# Fitting a minibinder to a greasy surface with an acidic edge

How does a small protein cover an oily patch while also satisfying the charges beside it? That is the problem posed by this site on a cyclin N-terminal domain-containing protein from the grasses (Poaceae). Its helices display phenylalanines and leucines, which favor burial, next to aspartates and glutamates, which need water or a polar partner.

The target sequence: MPSDPTPLHRHSPPMTVGAPPSPSLSDLLDVNNELAVVEYTEEIYTFYKIAQHERRPCDYLEDQVEIDANMRAVLVDRILDAHDRFKLTPDTLYLTIYIMDLYISLQPILQWELQLVGVSAMLIVCKYEETWAPEVSELIFISGYPREQILSMEKAILNRLEWNLTVPTVYKFLLRFLKAATLGNKAEKEMENMAFFFAELALLQYDLVTRMPSLVAASAVYAARLTLNKAPLWTETLKHHTGFRESEAELM

The starting minibinder, 65 residues long: MFRFFQRRLPFLKEFVKQNDFSPEAKKFLISVLEPLMEQIKEVGDDEETQKVISLLKEIIDELEK

Modelled complex:
């Protein structure tokens, strides 16, 4: 059976065909227009706050017979390692984990298929998010699965998700919240690094799969500020831009 | 297994050694790292997993100083 190449280029640059409002418009316009960035940035994050409620992974381990949270943690670590090794973007990382969790929420997964879902999700996202993904064969090689199985799983994932990969991830919110919390000095760099570390830890935690991405991002920033003794822990600027009170952000 | 964290945790260890933390921050970090260490212990016994567990314990010990 040929694993039909999934045309990830169906609506390649902007994902505006899916519906208004569309985050793909913001990704293209804001890079090159500083005035538009200011005004559209606020509207984009308001849209993300609403859109994140759509298509959420569920508490799927209650219904999955062959996989558990420890198996998921091993898979997530391997995705983190591959992401780091291939120097992929953080958008690729967080979208891969989201797609993986969403698919598992919708399909019973055999134990041997779990790693297949992970590598297939990563390949989909690489084709979608990366300008150049020349090492598809290398990802296939280190996965240990036959190429045909990987391509078949890619198609299964895309069909189940109805070929819609446009979602706000933890990373999108984290960037905004860190900008609100920092002005880019060395101490602020340490806070950024710590917030990303906590967000990566959150990816390992199955208990957080069903949580809103914006809350996970806010909690990571809160944790970083607590670790680095920032005062106040939760500024009015952070409250304004996250939409969460301090009590809500300390969820962890 | 846990190769990403094998590479990441030495940087956290160095950061912990180079900075003074409030007692509240120390408690918080330990409250994050101890459950992570226990989670990793449940996964397996291979050499790479043991290295990560050892690194986590070293970081926790440094924080408790």
């Amino acid at each position: 059976m040929p694993s039909d190449p999934t045309p990830l280029h169906r609506h390649s640059p902007p994902m505006t065909v899916g519906a208004p409002p569309s985050p793909s418009l913001s990704d293209l316009l804001d890079v090159n227009n500083e005035l538009a960035v200011v005004e559209y940035t606020e509207e984009i994050y308001t849209f993300y706050k609403i859109a994140q409620h759509e298509r959420r992974p569920c508490d799927y381990l209650e219904d999955q017979v062959e996989i558990d949270a420890n198996m998921r943690a091993v898979l997530v670590d391997r995705i983190l390692d591959a992401h780091d090794r291939f120097k992929l973007t953080p958008d690729t990382l967080y979208l891969t984990i989201y797609i993986m969790d969403l698919y598992i929420s919708l399909q019973p997964i055999l134990q041997w298929e779990l790693q297949l879902v992970g590598v297939s999700a990563m390949l989909i996202v690489c084709k979608y998010e990366e300008t150049w993904a020349p090492e598809v064969s290398e990802l296939i090689f280190i996965s240990g699965y036959p190429r045909e199985q990987i391509l078949s799983m890619e198609k299964a994932i895309l069909n189940r998700l109805e070929w819609n990969l446009t979602v706000p991830t933890v990373y999108k919110f984290l960037l905004r919240f860190l900008k609100a919390a920092t002005l880019g000095n060395k101490a602020e760099k340490e806070m950024e690094n710590m917030a990303f570390f906590f967000a990566e830890l959150a990816l390992l935690q199955y208990d957080l799969v069903t949580r809103m991405p914006s809350l996970v991002a806010a909690s990571a920033v809160y944790a970083a500020r607590l670790t680095l003794n920032k005062a106040p822990l939760w500024t009015e600027t952070l409250k304004h831009h996250t939409g969460f009170r301090e009590s809500e952000a300390e969820l962890m | 297994m846990f190769r990403f964290f094998q590479r990441r945790l030495p940087f956290l260890k160095e950061f912990v050694k180079q900075n003074d933390f409030s007692p509240e921050a120390k408690k918080f970090l330990i409250s994050v790292l101890e459950p992570l260490m226990e989670q990793i212990k449940e996964v397996g016994d291979d050499e790479e997993t043991q290295k990560v567990i050892s690194l986590l314990k070293e970081i926790i010990d440094e924080l408790e100083k």

The binder meets this site mainly through two helices. Each step tries one or more swaps on the baseline, the best design so far. All structures and binding effects here are computed, with nothing measured.

## 1. R8N

Arg8, in the binder's first helix, lies against the target's Phe197 and forms a salt bridge with Glu200. What is the predicted impact of R8N on binding? Negative, most likely.

Asn8 still meets Phe197, but the salt bridge disappears and contacts shift near the binder's N-terminus. A short, neutral side chain probably suits this acidic neighborhood less well. Arg8 stays.

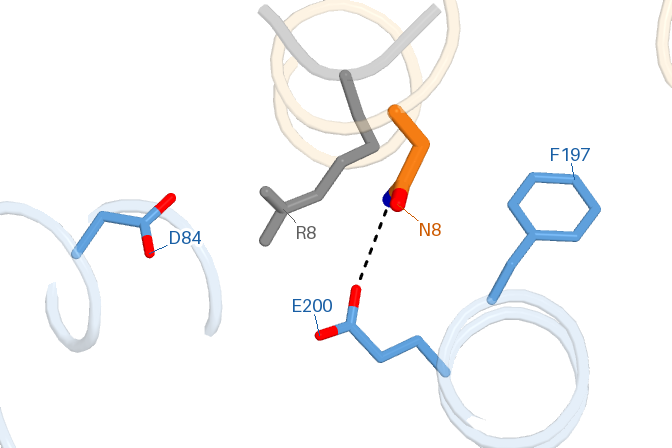
R8N with the old side chain in gray, the new one in orange, and target residues Asp84, Phe197 and Glu200 in blue. Dashes in these pictures mark polar contacts in a single prediction; the text goes by what most predictions agree on, which may be fewer bonds.

## 2. S22T

Ser22, in a binder loop, hydrogen-bonds to the target's Asn229. Would S22T strengthen the grip? No, predicted binding stays roughly where it is.

Thr22 rests against Asn229, trading the hydrogen bond for simple contact in what looks like an even exchange. The baseline is unchanged.

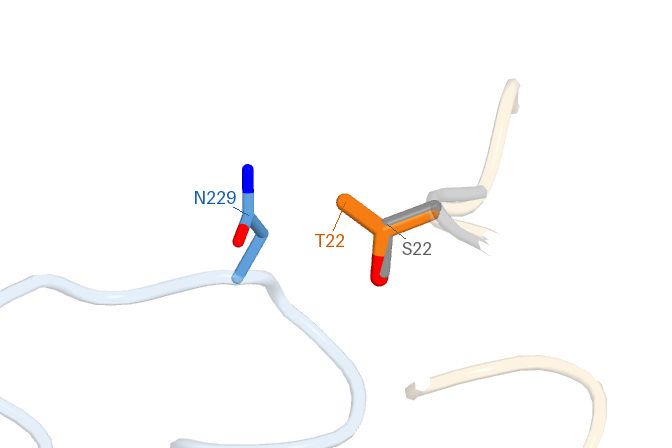
S22T beside the target's Asn229.

## 3. F15L

Phe15, in the first helix, nestles against target residues Glu190, Met194 and Leu228. Would F15L be a step backward? Yes, modelled binding worsens.

Leu15 only grazes Glu190 and Met194 and no longer reaches Leu228. Leucine is hydrophobic too, so the ring's size and shape probably matter. Phe15 remains.

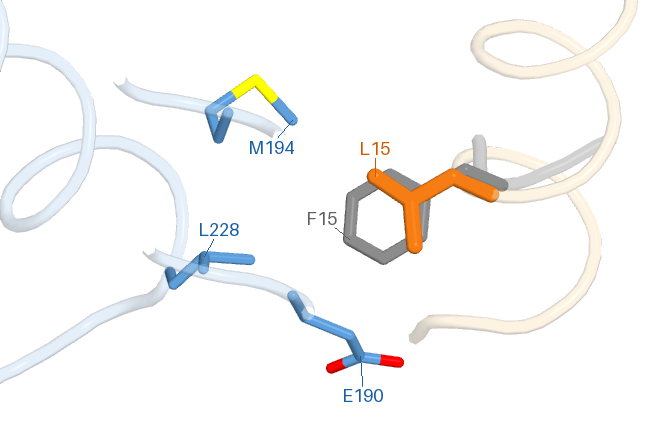
F15L with target residues Glu190, Met194 and Leu228.

## 4. P35R

Pro35 sits within the binder's second helix and makes no lasting contact with the target. Suppose we swap in P35R: is that an upgrade? Yes, a predicted upgrade, and it becomes the baseline.

Arg35 has no steady partner either, though the binder's Gln39 gains a hydrogen bond to the backbone of the target's Leu204. Proline interrupts a helix's hydrogen bonding, so removing it may let this helix settle better.

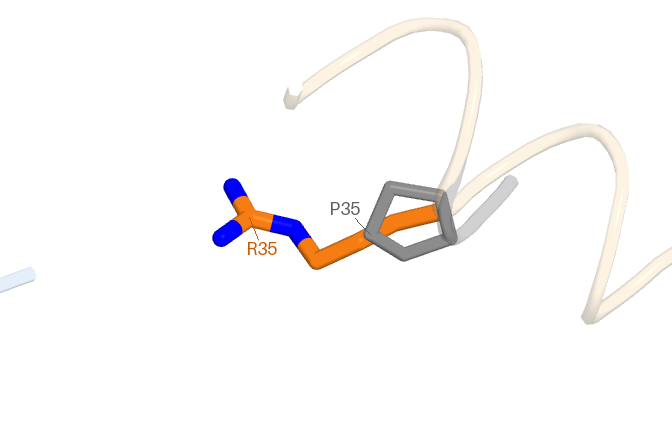
P35R, with no target residue near enough to draw.

## 5. R3L

Arg3, in the first helix, hydrogen-bonds through its backbone to the target's Asp77, while its charge sits near the target's similarly positive Arg85. Is R3L a gain or a loss? Seemingly neither; the prediction is a wash.

Leu3 keeps the backbone bond and removes the like-charge pairing, which apparently costs little. The swap is set aside.

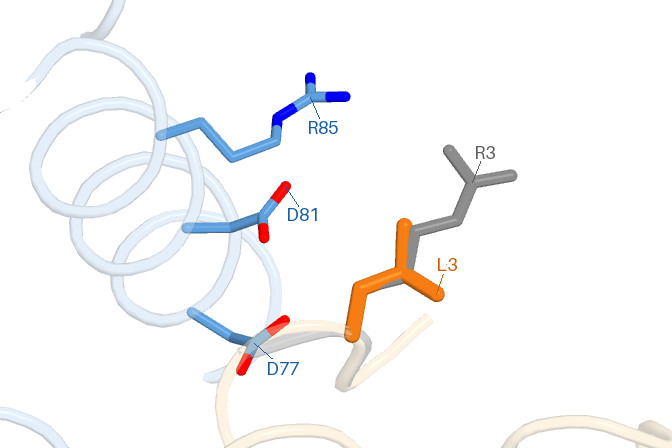
R3L near target residues Asp77, Asp81 and Arg85.

## 6. L36I

Leu36, in the second helix, presses against the target's Leu201. How much is L36I expected to affect binding? Negligibly, most likely.

Ile36 also meets Leu201, while the binder's Phe4 trades the target's Asp81 and Asp84 for Phe197 and Leu204. Either isomer seems to cover this greasy spot, and the baseline keeps leucine.

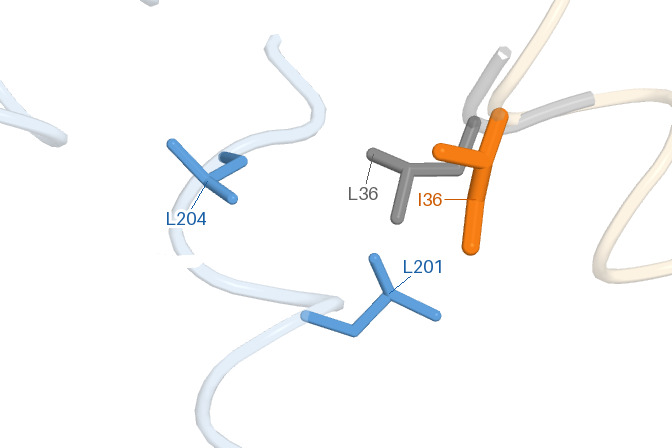
L36I alongside the target's Leu201 and Leu204.

## 7. F4Y

Phe4, in the first helix, touches the target's Leu80, Asp81, Asp84 and Glu200, and its backbone bonds to Asp77. Would F4Y tighten the binder's hold? Yes, computed binding strengthens.

Tyr4 preserves those contacts and adds a hydrogen bond to Glu200. A ring tipped with a hydroxyl plausibly suits a spot where leucine is surrounded by carboxylates. F4Y joins the baseline.

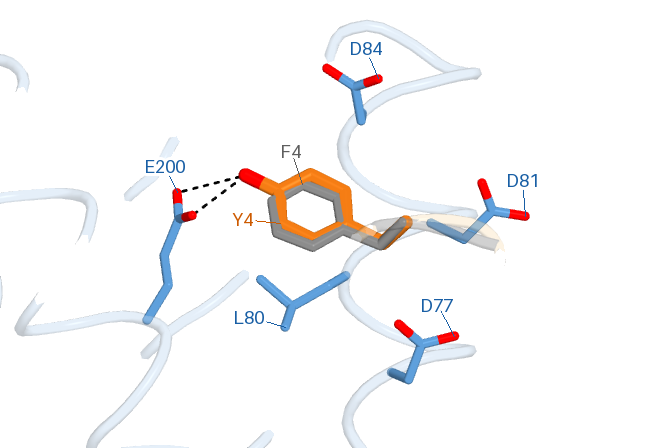
F4Y among target residues Asp77, Leu80, Asp81, Asp84 and Glu200.

## 8. F5W/L29N/V32Q

Phe5, in the first helix, contacts the target's Leu80, Leu201 and Leu204. In the second, Leu29 and Val32 lean on the target's Phe198, with Leu29 also meeting Thr227. Would F5W/L29N/V32Q set the binder back? No, it is a predicted step forward, and all three swaps carry over.

Trp5 keeps the old partners and also reaches the target's Phe197 and Glu200. Asn29 leaves Phe198 and hydrogen-bonds to Thr227, while Gln32 only skims the surface. Elsewhere, the binder's Arg35 gains a hydrogen bond to the target's Gln205, and some backbone bonds to Asp77 and Asn229 vanish. The broader ring is a tempting explanation, but no swap is tested alone.

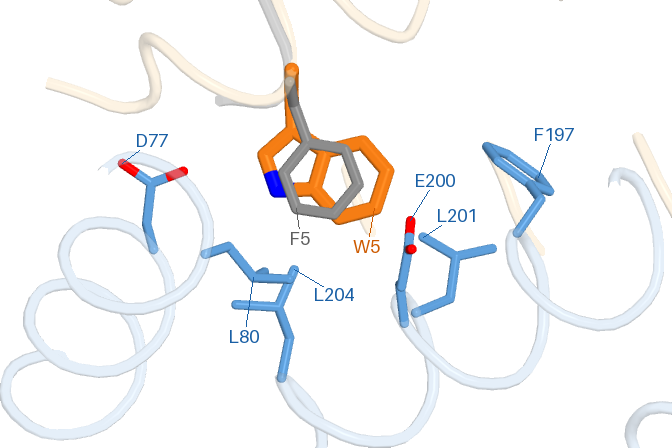
F5W with target residues including Leu80, Phe197, Glu200, Leu201 and Leu204.

## 9. K27R

Lys27, in the second helix, has no regular partner on the target. Would swapping in K27R be an upgrade? No, it is modelled as more of a wash.

Arg27 finds no partner either, and keeping the same charge outside the interface presumably changes little. Lys27 stays.

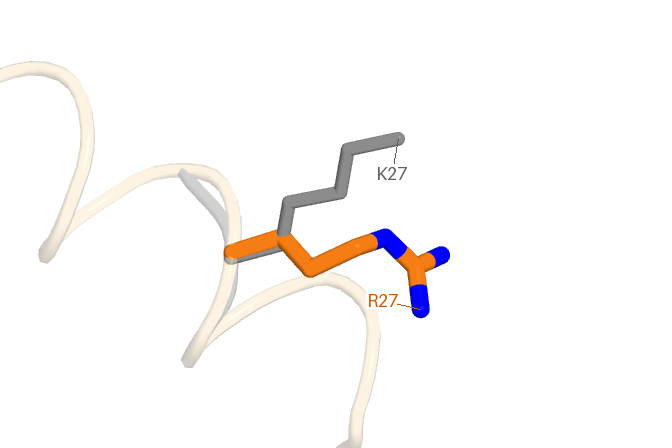
K27R, with no target residue within drawing range.

## 10. R8K/N29L/Q39L

The binder's Arg8 engages the target's Phe197, Glu200 and Asn193 backbone. In the second helix, Asn29 bonds to the target's Thr227, and Gln39 touches Ala73 and bonds to Leu204's backbone. Is R8K/N29L/Q39L a gain or a loss? Seemingly neither, by prediction, so the baseline holds.

Lys8 loses arginine's contacts and merely brushes the target's Asp84. Leu29 lies against Phe198 and Thr227, and Leu39 against Ala73 and Leu204. Added hydrophobic contact may offset the lost polar bonds.

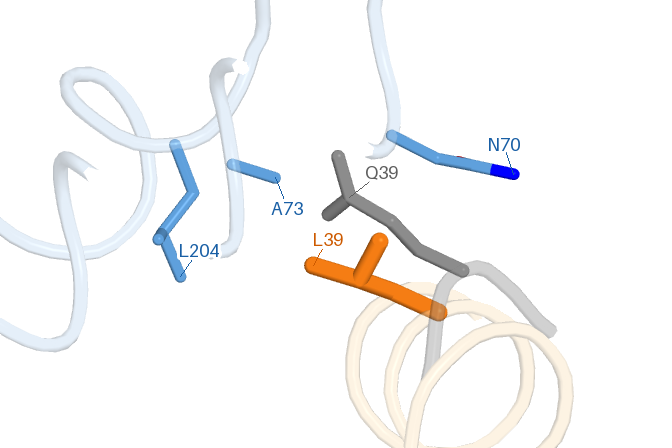
Q39L near target residues Asn70, Ala73 and Leu204.

## 11. R3P/E24V/R35V

The binder's Arg3 sits near the target's Arg85, and Glu24, in the second helix, grazes Leu226. Arg35 now bonds to the target's Gln205 and forms a salt bridge with Asp207. What is the modelled impact of R3P/E24V/R35V? Negligible, most likely, and none is kept.

Pro3 meets the target's Asp81 and Val24 settles onto Leu226, while Val35 scarcely reaches Gln205. Either the new contacts compensate, or Arg35's bonds contribute little.

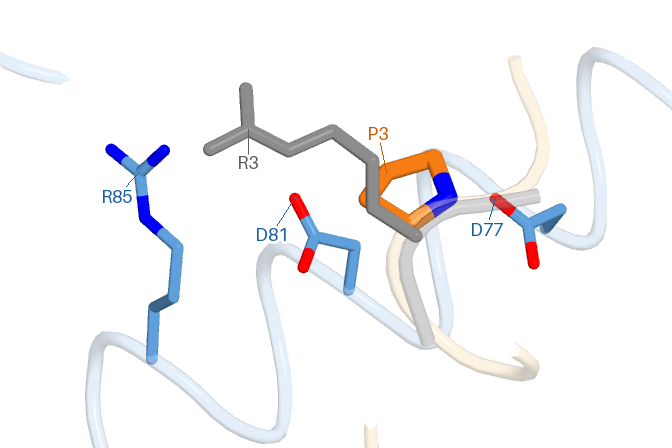
R3P beside target residues Asp77, Asp81 and Arg85.

## 12. W5N/R7Q/R35H

The binder's Trp5 covers the target's patch around Phe197 and Leu201. Nearby Arg7 forms salt bridges with the target's Asp81 and Asp84, and Arg35 engages Gln205 and Asp207. Would W5N/R7Q/R35H strengthen the grip? No, it is predicted to weaken it.

Asn5 and Gln7 make only glancing contact, and His35 keeps the Gln205 bond but loses Asp207. Lost hydrophobic cover and lost charge pairing could both contribute. The baseline stands.

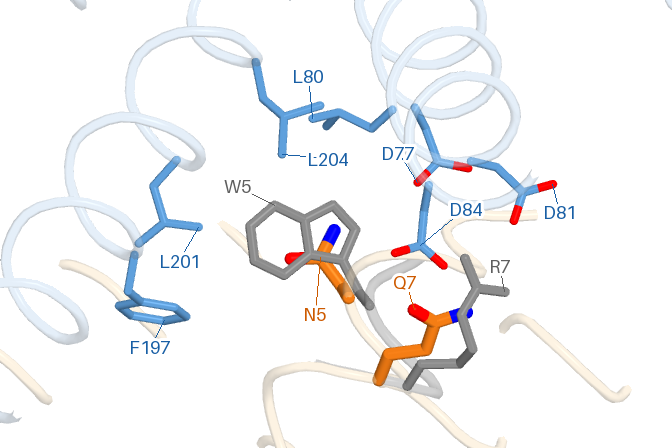
W5N/R7Q with target residues including Asp81, Asp84, Phe197, Leu201 and Leu204.

## 13. Y4A/F28Y/L33F

The binder's Tyr4 lies among the target's Leu80, Asp81, Asp84 and Glu200. In the second helix, Phe28 contacts the target's Phe198, Ala223, Leu226 and Met252, while Leu33 skims Phe197. Would Y4A/F28Y/L33F be a step backward? No, the prediction is more like standing still.

Ala4 loses Asp84 and Glu200 but regains a backbone bond to the target's Asp77. Tyr28 keeps the same neighbors, and Phe33 makes fuller contact with Phe197. These gains may balance the missing ring. None of the swaps is adopted.

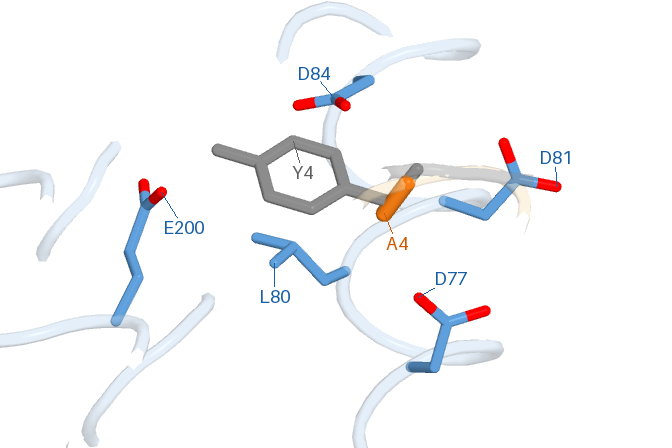
Y4A among target residues Asp77, Leu80, Asp81, Asp84 and Glu200.

## 14. R35Q

The binder's Arg35 hydrogen-bonds to the target's Gln205 and pairs with Asp207. Suppose R35Q goes in: is that an upgrade? No, computed binding is about level, and arginine stays.

Gln35 holds on to Gln205 without the salt bridge. This supports the idea that step 4 owes more to removing proline than to adding charge.

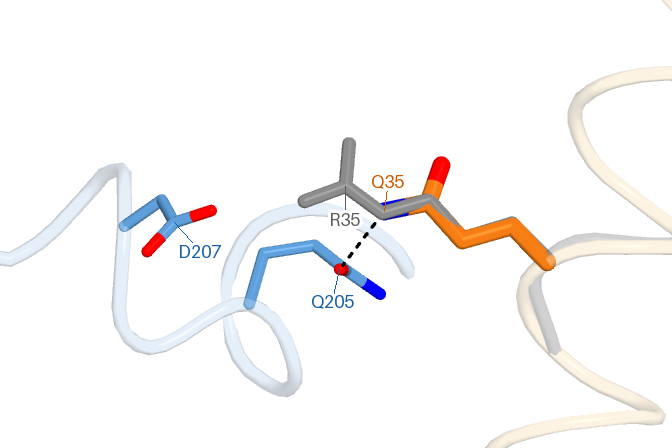
R35Q beside the target's Gln205 and Asp207.

## 15. R8K/L33F/E34K

The binder's Arg8 contacts the target's Asn193, Phe197 and Glu200. Leu33 brushes that same Phe197, and its helix neighbor Glu34 has no stable target contact. Is R8K/L33F/E34K a gain or a loss? Seemingly neither; it is a predicted wash, leaving the baseline intact.

Lys8 only just reaches Glu200, Phe33 rests on Phe197, and Lys34 stays unpartnered. Phe33 may replace the cover that Arg8 supplies, or lysine's charge may suffice.

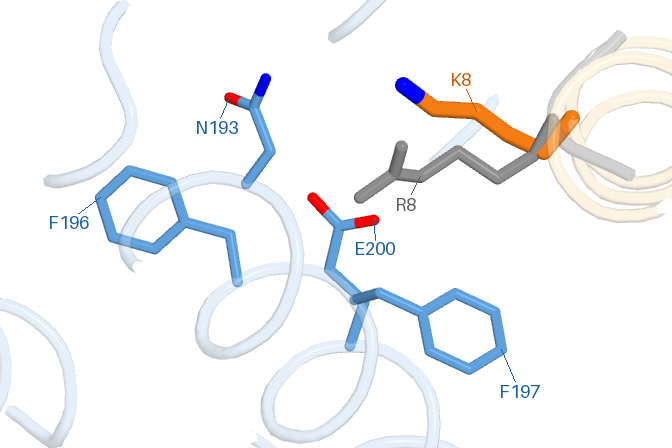
R8K near target residues Asn193, Phe196, Phe197 and Glu200.

## What this target wants

The best design carries F4Y/F5W/L29N/V32Q/P35R. It is predicted to bind far better than the start, with a confidently modelled interface.

Its sequence: MFRYWQRRLPFLKEFVKQNDFSPEAKKFNISQLERLMEQIKEVGDDEETQKVISLLKEIIDELEK

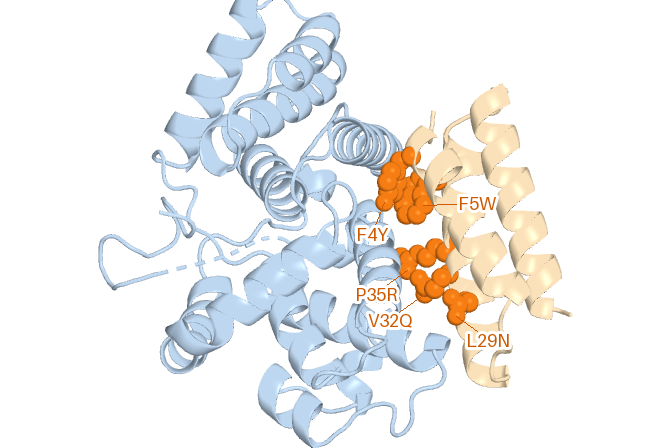
The final complex, with the target in pale blue, the binder in pale orange and side chains that differ from the start as orange spheres.

The predictions favor aromatic rings along the binder's first helix: tyrosine at position 4 to bond with the target's Glu200, a large ring at 5 over Leu80, Phe197, Leu201 and Leu204, and phenylalanine at 15 against Met194 and Leu228. Long, positive side chains at binder positions 7 and 8 complement the target's Asp81, Asp84 and Glu200. The evidence for positions 5 and 7 comes only from combined swaps, and one combination tolerates losing the ring at 4.

In the second helix, the favored design has an aromatic at 28 against the target's Phe198 and an aliphatic side chain at 36 against Leu201, while positions 29 and 39 appear to accept polar or greasy residues. The predictions argue against proline at 35, leucine at 15, asparagine at 8, and replacing positions 5 and 7 together with smaller, neutral polar residues.